# Nanobody replacements against a DUF2190 family protein

The target is a bacterial DUF2190 family protein: MKNFVQPGKTVTVSAPYDVASGAGCLVGSLFGVATMDAVSGASVDICTEGVFTLAKTSAQAWTVGAKVYWDDTNKVATTTATSNTLIGCALEVAANPSATGTVRLNGTA

The starting nanobody, numbered sequentially along its chain, is: QLQLVESGGGLVQAGGSMRLSCAASRNIDNYVMGWHRQAPGKQRELVAKILSSSTYYADSVKGRFTISRDNTKNTVYLQMNSLKVEDTAVYYCAARDMIYYPEYWGQGTQVTVSS

The two are predicted to dock like this:
């Protein structure tokens, strides 16, 4: 097959901002979790599939199966849809307040 | 409070090399460290930055300048090769905390490239 490029679970992007390893990284509609620290403009591999613990909107309870979005202004996962990008669903309850939530990435734009 | 002190600046002929150092008053592992420069009458511009092993260079210096760090000495370096008159500026070391957003700046060191 001459048009296969790569499996696609982990892809290389130019970091849109300075990201720490394990942080969310949004490039247009492509979301993944950075595998290493990267400064803005440098190449970084991001994981586009999997279950991750991400920083979340603090004053927000999550239920299992709630849609989770990326708030690229505050660099957190949130259940608030407006102006945010869908990235997957919550796998665990998260309290209000709480600092992190467990997200299964949907692997799609 | 993080303090940054630059050194290594001075006069160099075009085509020459120079190494700038930036000594930090405390551990810099979790900071984005960078070099900026300001030529007379121009705005301060990013030259290079580093976080862990990840680096970024402005197009005007790519291939000529190398940023590096020595965590045992809390020091960041800028190796400048193939210097041009256009590289003449005051060079500033900067540090940015990833979590809390304060930026810290050094006092600057003058680099002058003569033809």
């Amino acid at each position: 097959m001459k048009n296969f490029v790569q499996p696609g679970k982990t892809v290389t992007v130019s970091a849109p901002y300075d990201v720490a390893s394990g942080a969310g990284c949004l490039v247009g509609s492509l979301f993944g979790v950075a595998t290493m620290d990267a400064v803005s403009g440098a190449s970084v591999d991001i994981c586009t599939e999997g279950v991750f613990t991400l920083a979340k909107t603090s004053a927000q309870a999550w239920t299992v199966g709630a849609k989770v979005y990326w708030d690229d202004t505050n660099k957190v996962a949130t259940t608030t849809a407006t102006s945010n990008t869908l990235i997957g669903c919550a796998l665990e309850v998260a309290a209000n307040p709480s600092a992190t939530g467990t997200v299964r990435l949907n692997g799609t734009a | 409070q993080l303090q940054l002190v630059e050194s290594g600046g001075g006069l160099v002929q075009a085509g020459g090399s120079m190494r700038l150092s930036c000594a930090a008053s405390r551990n810099i592992d979790n900071y984005v460290m960078g070099w900026h420069r300001q030529a007379p009458g121009k705005q301060r511009e990013l030259v290079a930055k580093i976080l862990s092993s990840s680096t970024y260079y402005a197009d005007s210096v790519k291939g000529r300048f190398t940023i590096s760090r020595d965590n045992t000495k809390n020091t960041v370096y800028l190796q400048m090769n193939s210097l041009k008159v256009e590289d003449t500026a005051v060079y500033y070391c900067a540090a940015r905390d990833m979590i809390y957003y304060p930026e810290y700046w050094g006092q600057g060191t003058q680099v002058t490239v003569s033809s």

All structures and effects described here come from computation, and none has been measured in an experiment.

1. Q: For the nanobody mutant S54H/T55M, in which direction, if any, is binding predicted to move? A: Predicted binding deteriorates sharply. In the starting design, binder S54 in CDR2 rests against target A38 and hydrogen-bonds to the backbone of target V39, while binder T55 only grazes target V39 and A42. The mutant cannot be placed reliably on the target. A small hydroxyl side chain may suit this close approach better than a histidine ring, although the two replacements are not tested separately. The starting sequence remains the working design.

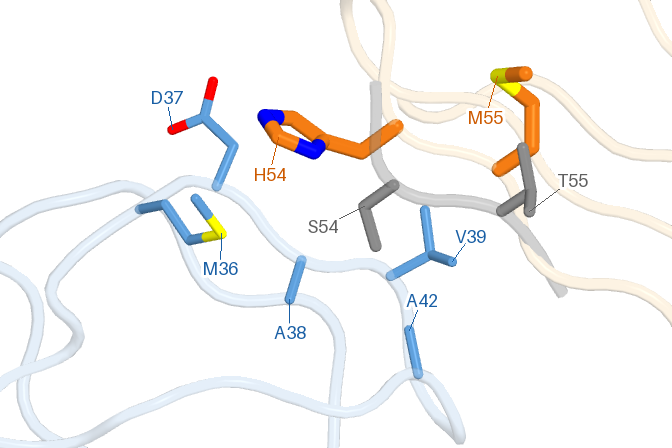
Binder replacements S54H and T55M near target A38, V39 and A42, with old side chains in gray, new ones in orange and target residues in blue. Here and below, any dashes link polar atoms that lie close in one sampled model; the text counts only contacts that most of the models share.

2. Q: What is the likely effect of K49N together with M98W? A: A large loss in binding is predicted. Binder K49 forms a salt bridge with target D18 and lies against target V39 and S40, and binder M98 in CDR3 contacts target D18 and V19. The mutant has no dependable binding arrangement. Asparagine lacks lysine's charge and reach, and tryptophan is bulkier and stiffer than methionine, so either could be responsible. Neither is kept.

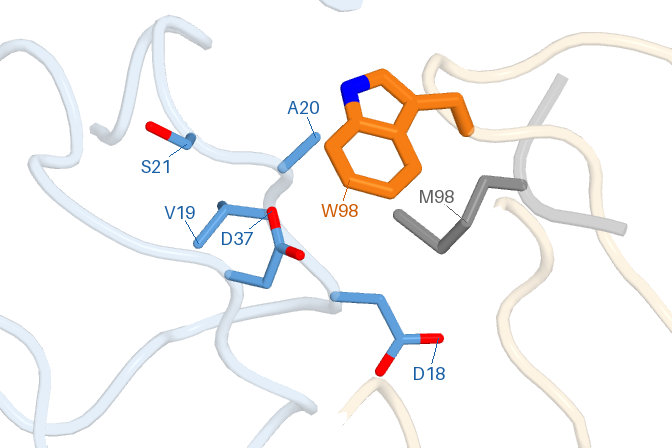
Binder replacement M98W beside target D18, V19 and A20.

3. Q: Does the L51F mutant show enhanced predicted affinity over the working design? A: Yes, predicted affinity is enhanced. Binder L51 contacts only target D37, whereas F51 keeps that contact and also reaches target V19 and A20. The broad, nonpolar ring thus spans two target loops, and covering those small hydrophobic side chains probably accounts for the gain. L51F joins the working design.

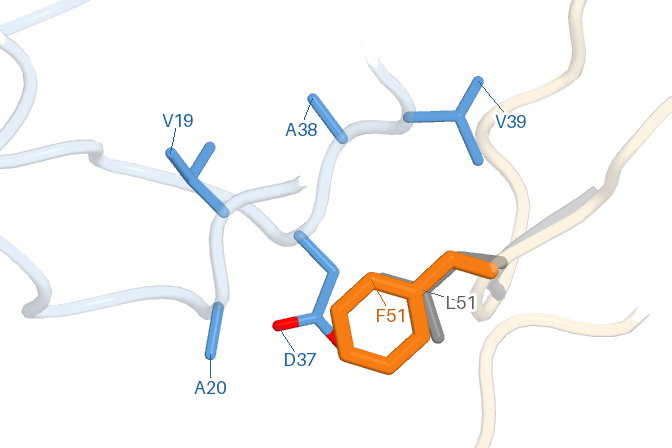
Binder replacement L51F among target V19, A20 and D37.

4. Q: How would binding shift if the binder took on S54I and T55L? A: It is expected to weaken greatly, and no trustworthy complex emerges. Isoleucine has no hydroxyl to offer the backbone of target V39, and its branched shape may crowd target A38, where binder S54 sits. Leucine in place of the loosely engaged binder T55 may contribute as well. The pair is dropped.

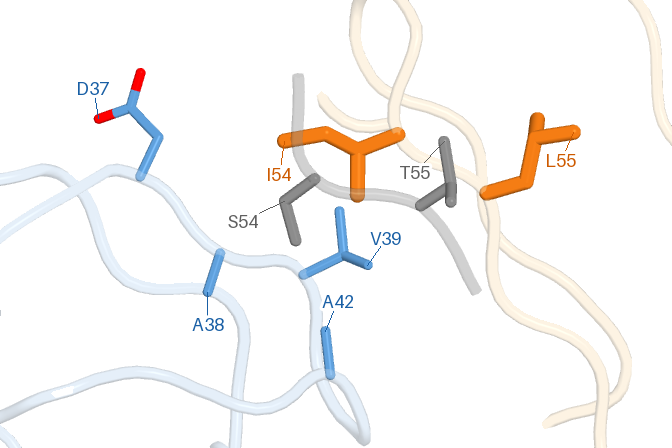
Binder replacements S54I and T55L near target A38, V39 and A42.

5. Q: For the F51Y mutant, what is the direction of any change in binding? A: Modelled binding deteriorates severely. Binder F51 lies against target V19, A20 and D37, and adding a single hydroxyl leaves the nanobody's position uncertain. The hydroxyl may not fit, or it may be buried without a hydrogen-bond partner. An aromatic ring alone is evidently not enough, and the working design keeps phenylalanine.

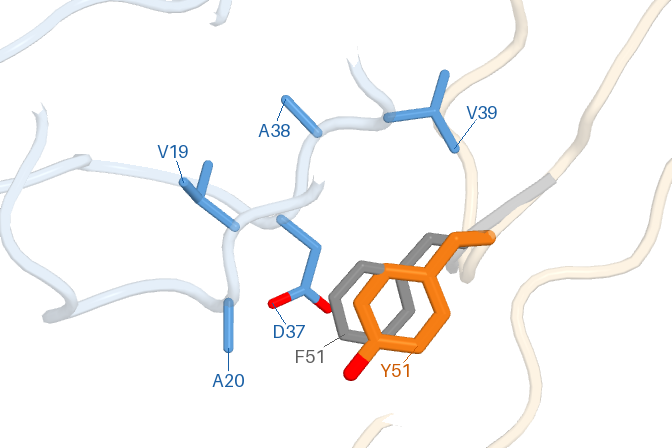
Binder replacement F51Y with target V19, A20 and D37.

6. Q: What effect is likely from R96K combined with P102D? A: A gain in binding is predicted. Binder K96 contacts target D18 and forms a salt bridge with it, just as the arginine does, so the acidic side chain still has a positive partner. Binder position 102 makes no lasting target contact as either proline or aspartate. The contacts do not explain the gain, and neither replacement can be credited alone. Both are carried forward.

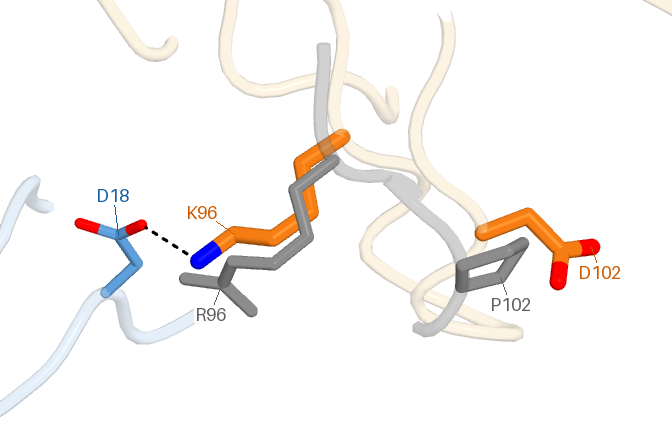
Binder replacements R96K and P102D, shown with target D18.

7. Q: Is the S52Y mutant predicted to have higher affinity than the working design? A: No, its predicted affinity is greatly diminished. Binder S52 both touches target D37 and hydrogen-bonds to it. Tyrosine still touches that aspartate but loses the hydrogen bond, probably because its hydroxyl sits much farther from the binder backbone than serine's does. Serine stays.

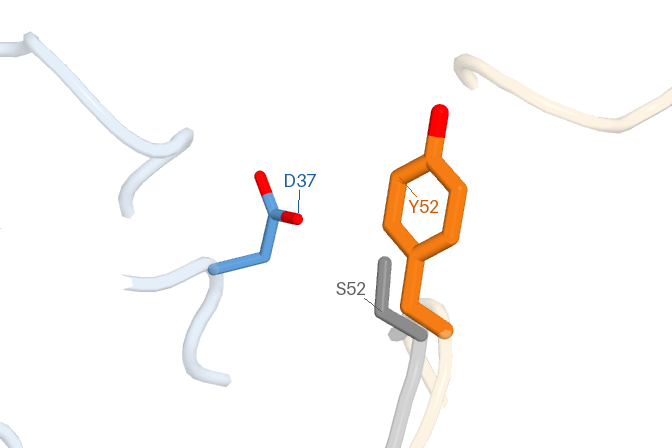
Binder replacement S52Y next to target D37.

8. Q: How would binding respond if the binder acquired T55Y? A: It is predicted to stay about the same. Binder T55 only brushes target V39 and A42, and tyrosine does no more. This position seems to lie at the rim of the interface, with room for a ring but little for it to grip. The working design is unchanged.

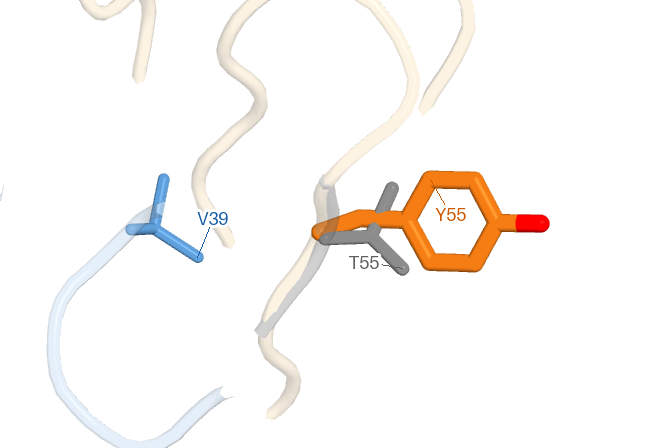
Binder replacement T55Y near target V39.

9. Q: For the K49F mutant, which way, if at all, does binding change? A: Computed binding deteriorates steeply. Binder K49 pairs its charge with target D18 and leans on target V39, and with phenylalanine no reliable complex is found. A ring could in principle cover valine, but it cannot form a salt bridge. This suggests that the positive charge matters, as would also fit the K49N/M98W result. Lysine is retained.

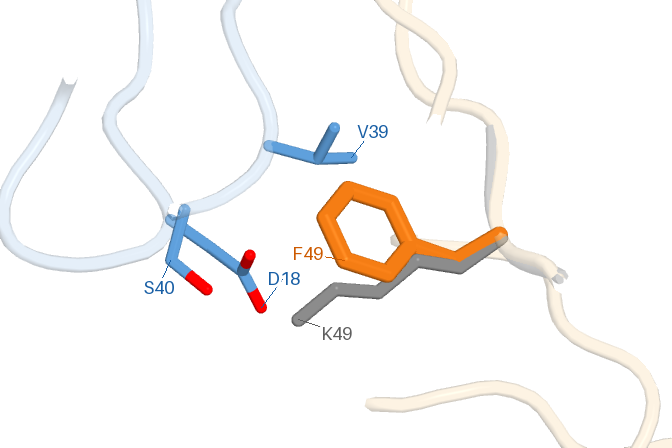
Binder replacement K49F, laid onto the earlier design's pose, with target D18, V39 and S40.

10. Q: What is the likely result of making V32Y and F51I together? A: The prediction is a large loss in binding. Binder V32 in CDR1 sits against target D18, and binder F51 spans target V19, A20 and D37. The mutant's placement is too uncertain to assign contacts. Tyrosine may crowd the salt bridges around target D18, and isoleucine may lack the ring's reach, but their shares are unknown. Both are discarded.

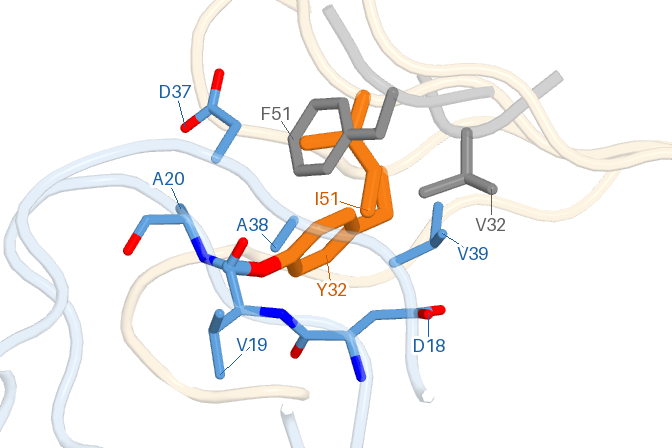
Binder replacements V32Y and F51I around target D18, V19, A20 and D37.

11. Q: Does the S54Y/T55L mutant show enhanced affinity over the working design? A: No, modelled affinity is much diminished, with no convincing fit to the target. Binder S54, which nestles against target A38 and bonds to the backbone of target V39, again gives way to something larger. Histidine, isoleucine and tyrosine here all accompany large losses, while binder position 55 tolerates tyrosine. That points toward a need for serine's small size or hydroxyl, though no mutant isolates position 54. The pair is not kept.

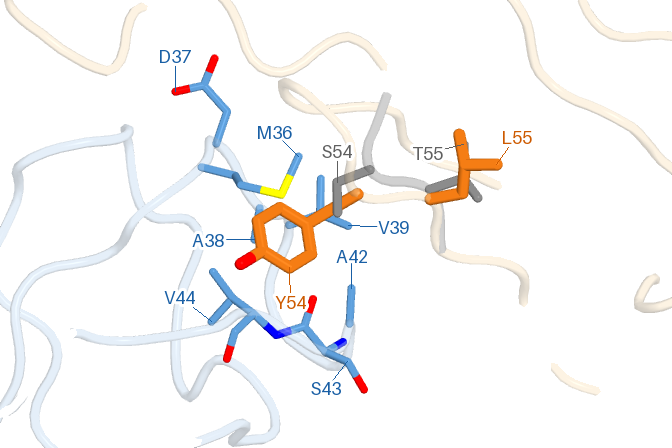
Binder replacements S54Y and T55L, laid onto the earlier design's pose, near target A38, V39 and A42.

12. Q: How would binding shift with V32H and T55L in the binder? A: It is expected to weaken drastically. Binder V32 contacts target D18, whereas binder T55 just skims target V39 and A42, and the mutant cannot be positioned with confidence. Like tyrosine, histidine at binder position 32 may be too large beside an aspartate already engaged by two lysines. A cost from T55L cannot be excluded, and neither replacement is adopted.

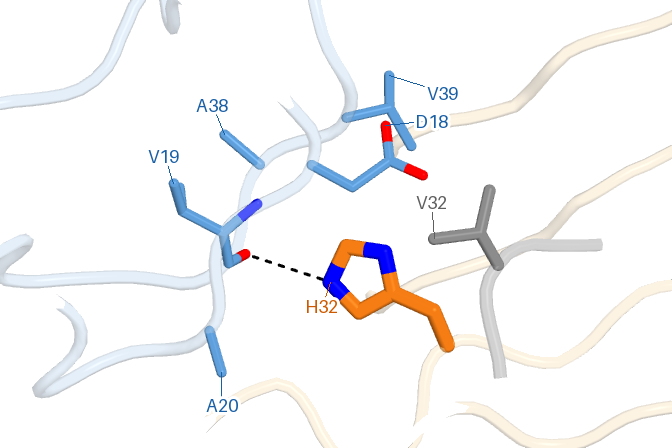
Binder replacement V32H beside target D18, V19 and A20.

13. Q: For the K96Y/M98N mutant, in which direction does any change in binding run? A: Predicted binding deteriorates greatly. In the working design, binder K96 and M98 both touch target D18, and the lysine forms a salt bridge with it. The mutant yields no dependable structure of the complex. Losing the positive charge, exchanging methionine for a shorter polar group, or both could explain this. The working design stands.

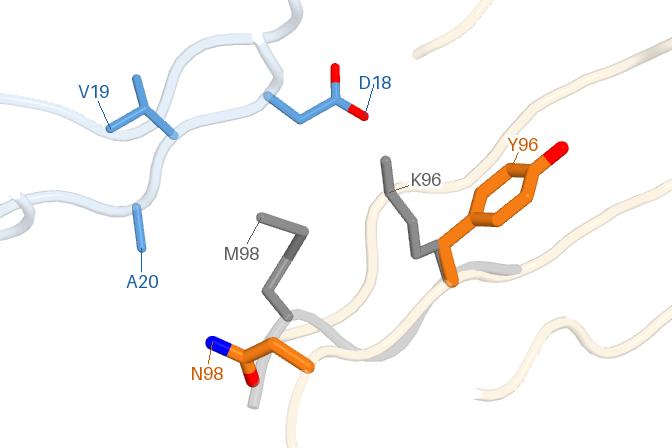
Binder replacements K96Y and M98N, laid onto the earlier design's pose, with target D18, V19 and A20.

14. Q: What is the likely effect of T55Y together with Y56N? A: The computed result is a gain in binding. Binder Y56 only grazes target V39 and S40 in the working design, but N56 hydrogen-bonds to the backbone of target S40. Binder position 55 stays in marginal contact with target V39 and A42. Since T55Y alone makes little difference in the same background, the gain probably comes from Y56N, whose short amide suits an exposed loop backbone. Both replacements enter the working design.

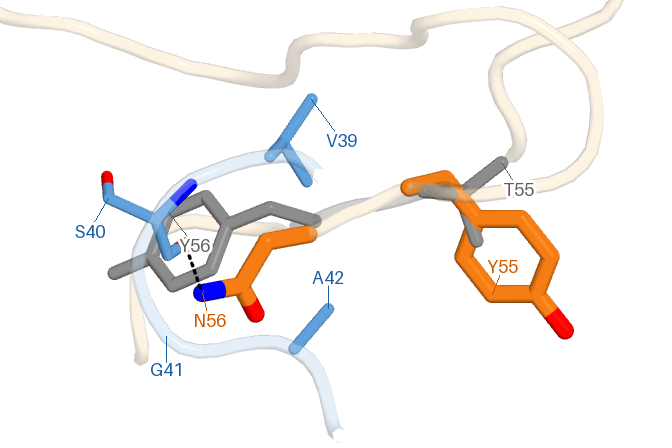
Binder replacements T55Y and Y56N along target V39, S40, G41 and A42.

15. Q: Does M98A enhance affinity relative to the working design? A: No, predicted affinity is diminished. Binder M98 lies across target D18 and V19, while alanine manages only a faint contact with target A20. A methyl group is presumably too short to cover the same surface, so methionine remains.

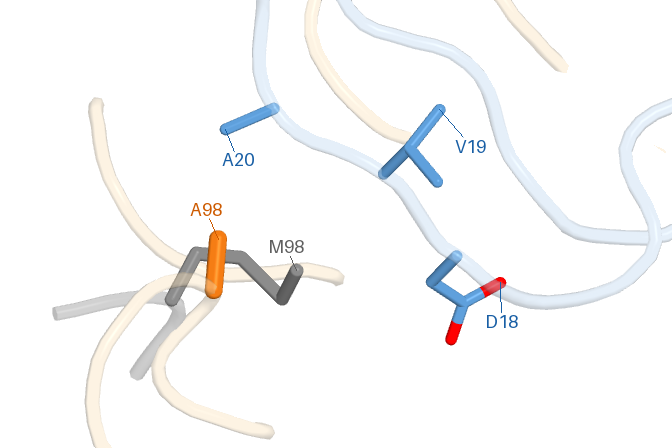
Binder replacement M98A facing target D18, V19 and A20.

16. Q: How would binding shift if the binder took on M98F? A: It is predicted to weaken sharply. Binder F98 settles against target A20 instead of target D18 and V19. The effects spread: binder F51 loses its contact with target V19, and binder K96 loses both its packing and its salt bridge with target D18. The rigid ring seems to disturb its neighbours, which could explain why it costs more than alanine. It is not kept.

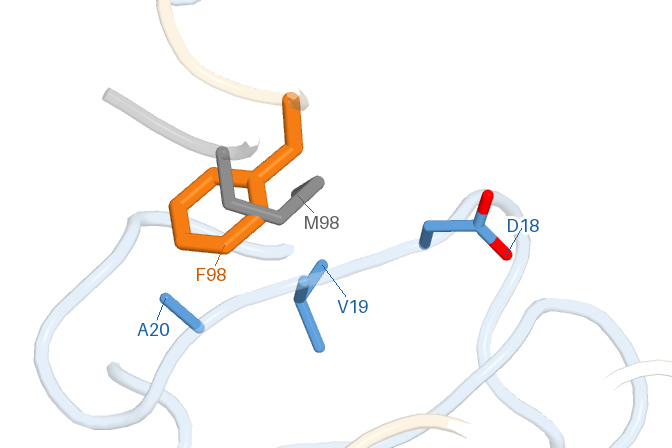
Binder replacement M98F facing target D18, V19 and A20.

17. Q: For the N56E/M98V mutant, what is the direction of any change in binding? A: Modelled binding deteriorates severely. Binder E56 gives up the hydrogen bond to the backbone of target S40, but makes one to the backbone of target A42 and contacts target V39, G41 and A42. Binder V98 loses methionine's hold on target D18 and V19, merely brushing target D18 and A20, and binder K96 no longer packs against target D18. The poorer fit around that aspartate may outweigh the added contacts, or glutamate may be unfavorable near an acidic site. The two effects cannot be separated, and both replacements are dropped.

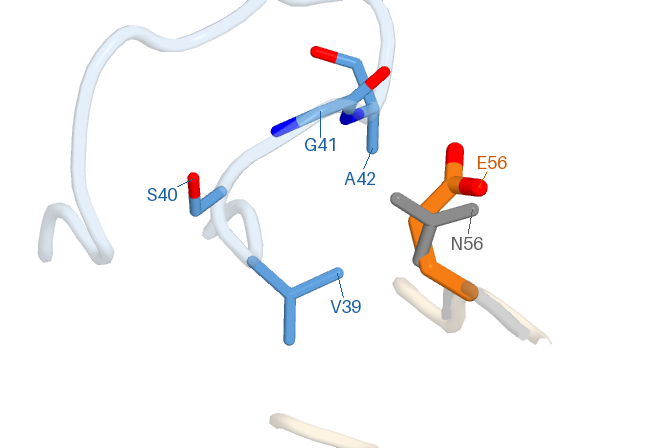
Binder replacement N56E along target V39, S40, G41 and A42.

The best design overall is mutant 14, which carries L51F, T55Y, Y56N, R96K and P102D. It is predicted to bind far better than the starting nanobody, with moderate confidence in its modelled interface.

Its sequence is: QLQLVESGGGLVQAGGSMRLSCAASRNIDNYVMGWHRQAPGKQRELVAKIFSSSYNYADSVKGRFTISRDNTKNTVYLQMNSLKVEDTAVYYCAAKDMIYYDEYWGQGTQVTVSS

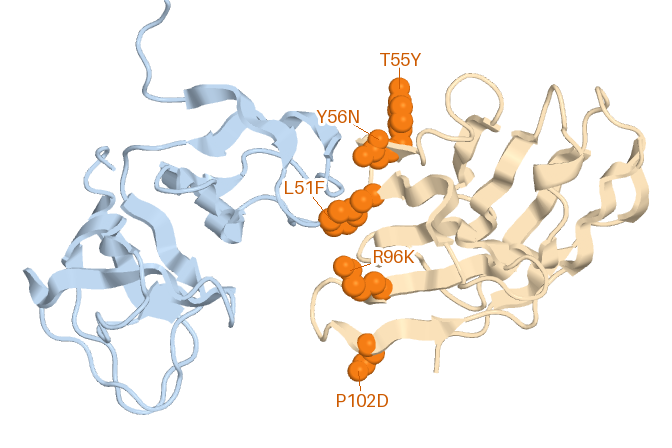
The whole final complex, with the target in pale blue, the binder in pale orange and the side chains that differ from the start as orange spheres.

Against this target, the predictions favor a binder that grips two stretches of mostly loop, target D18 to A20 and D37 to A42. Around target D18, they favor positive charges at binder positions 49 and 96, both lysine in the best design, flanked by a compact valine at 32 and a flexible methionine at 98. Phenylalanine at binder position 51 links target V19 and A20 to target D37. Short polar side chains supply the hydrogen bonds: binder S52 to target D37, binder S54 to the backbone of target V39, and binder N56 to the backbone of target S40. Binder position 55 accepts threonine or tyrosine, and binder D102 is supported only in combination with R96K.

In the binder, the predictions argue against removing the charge at 49, placing tyrosine at 51 or 52, and either shrinking 98 to alanine or stiffening it to phenylalanine. Larger side chains at 32 and 54 and an uncharged residue at 96 also look unfavorable, though that evidence comes only from paired replacements.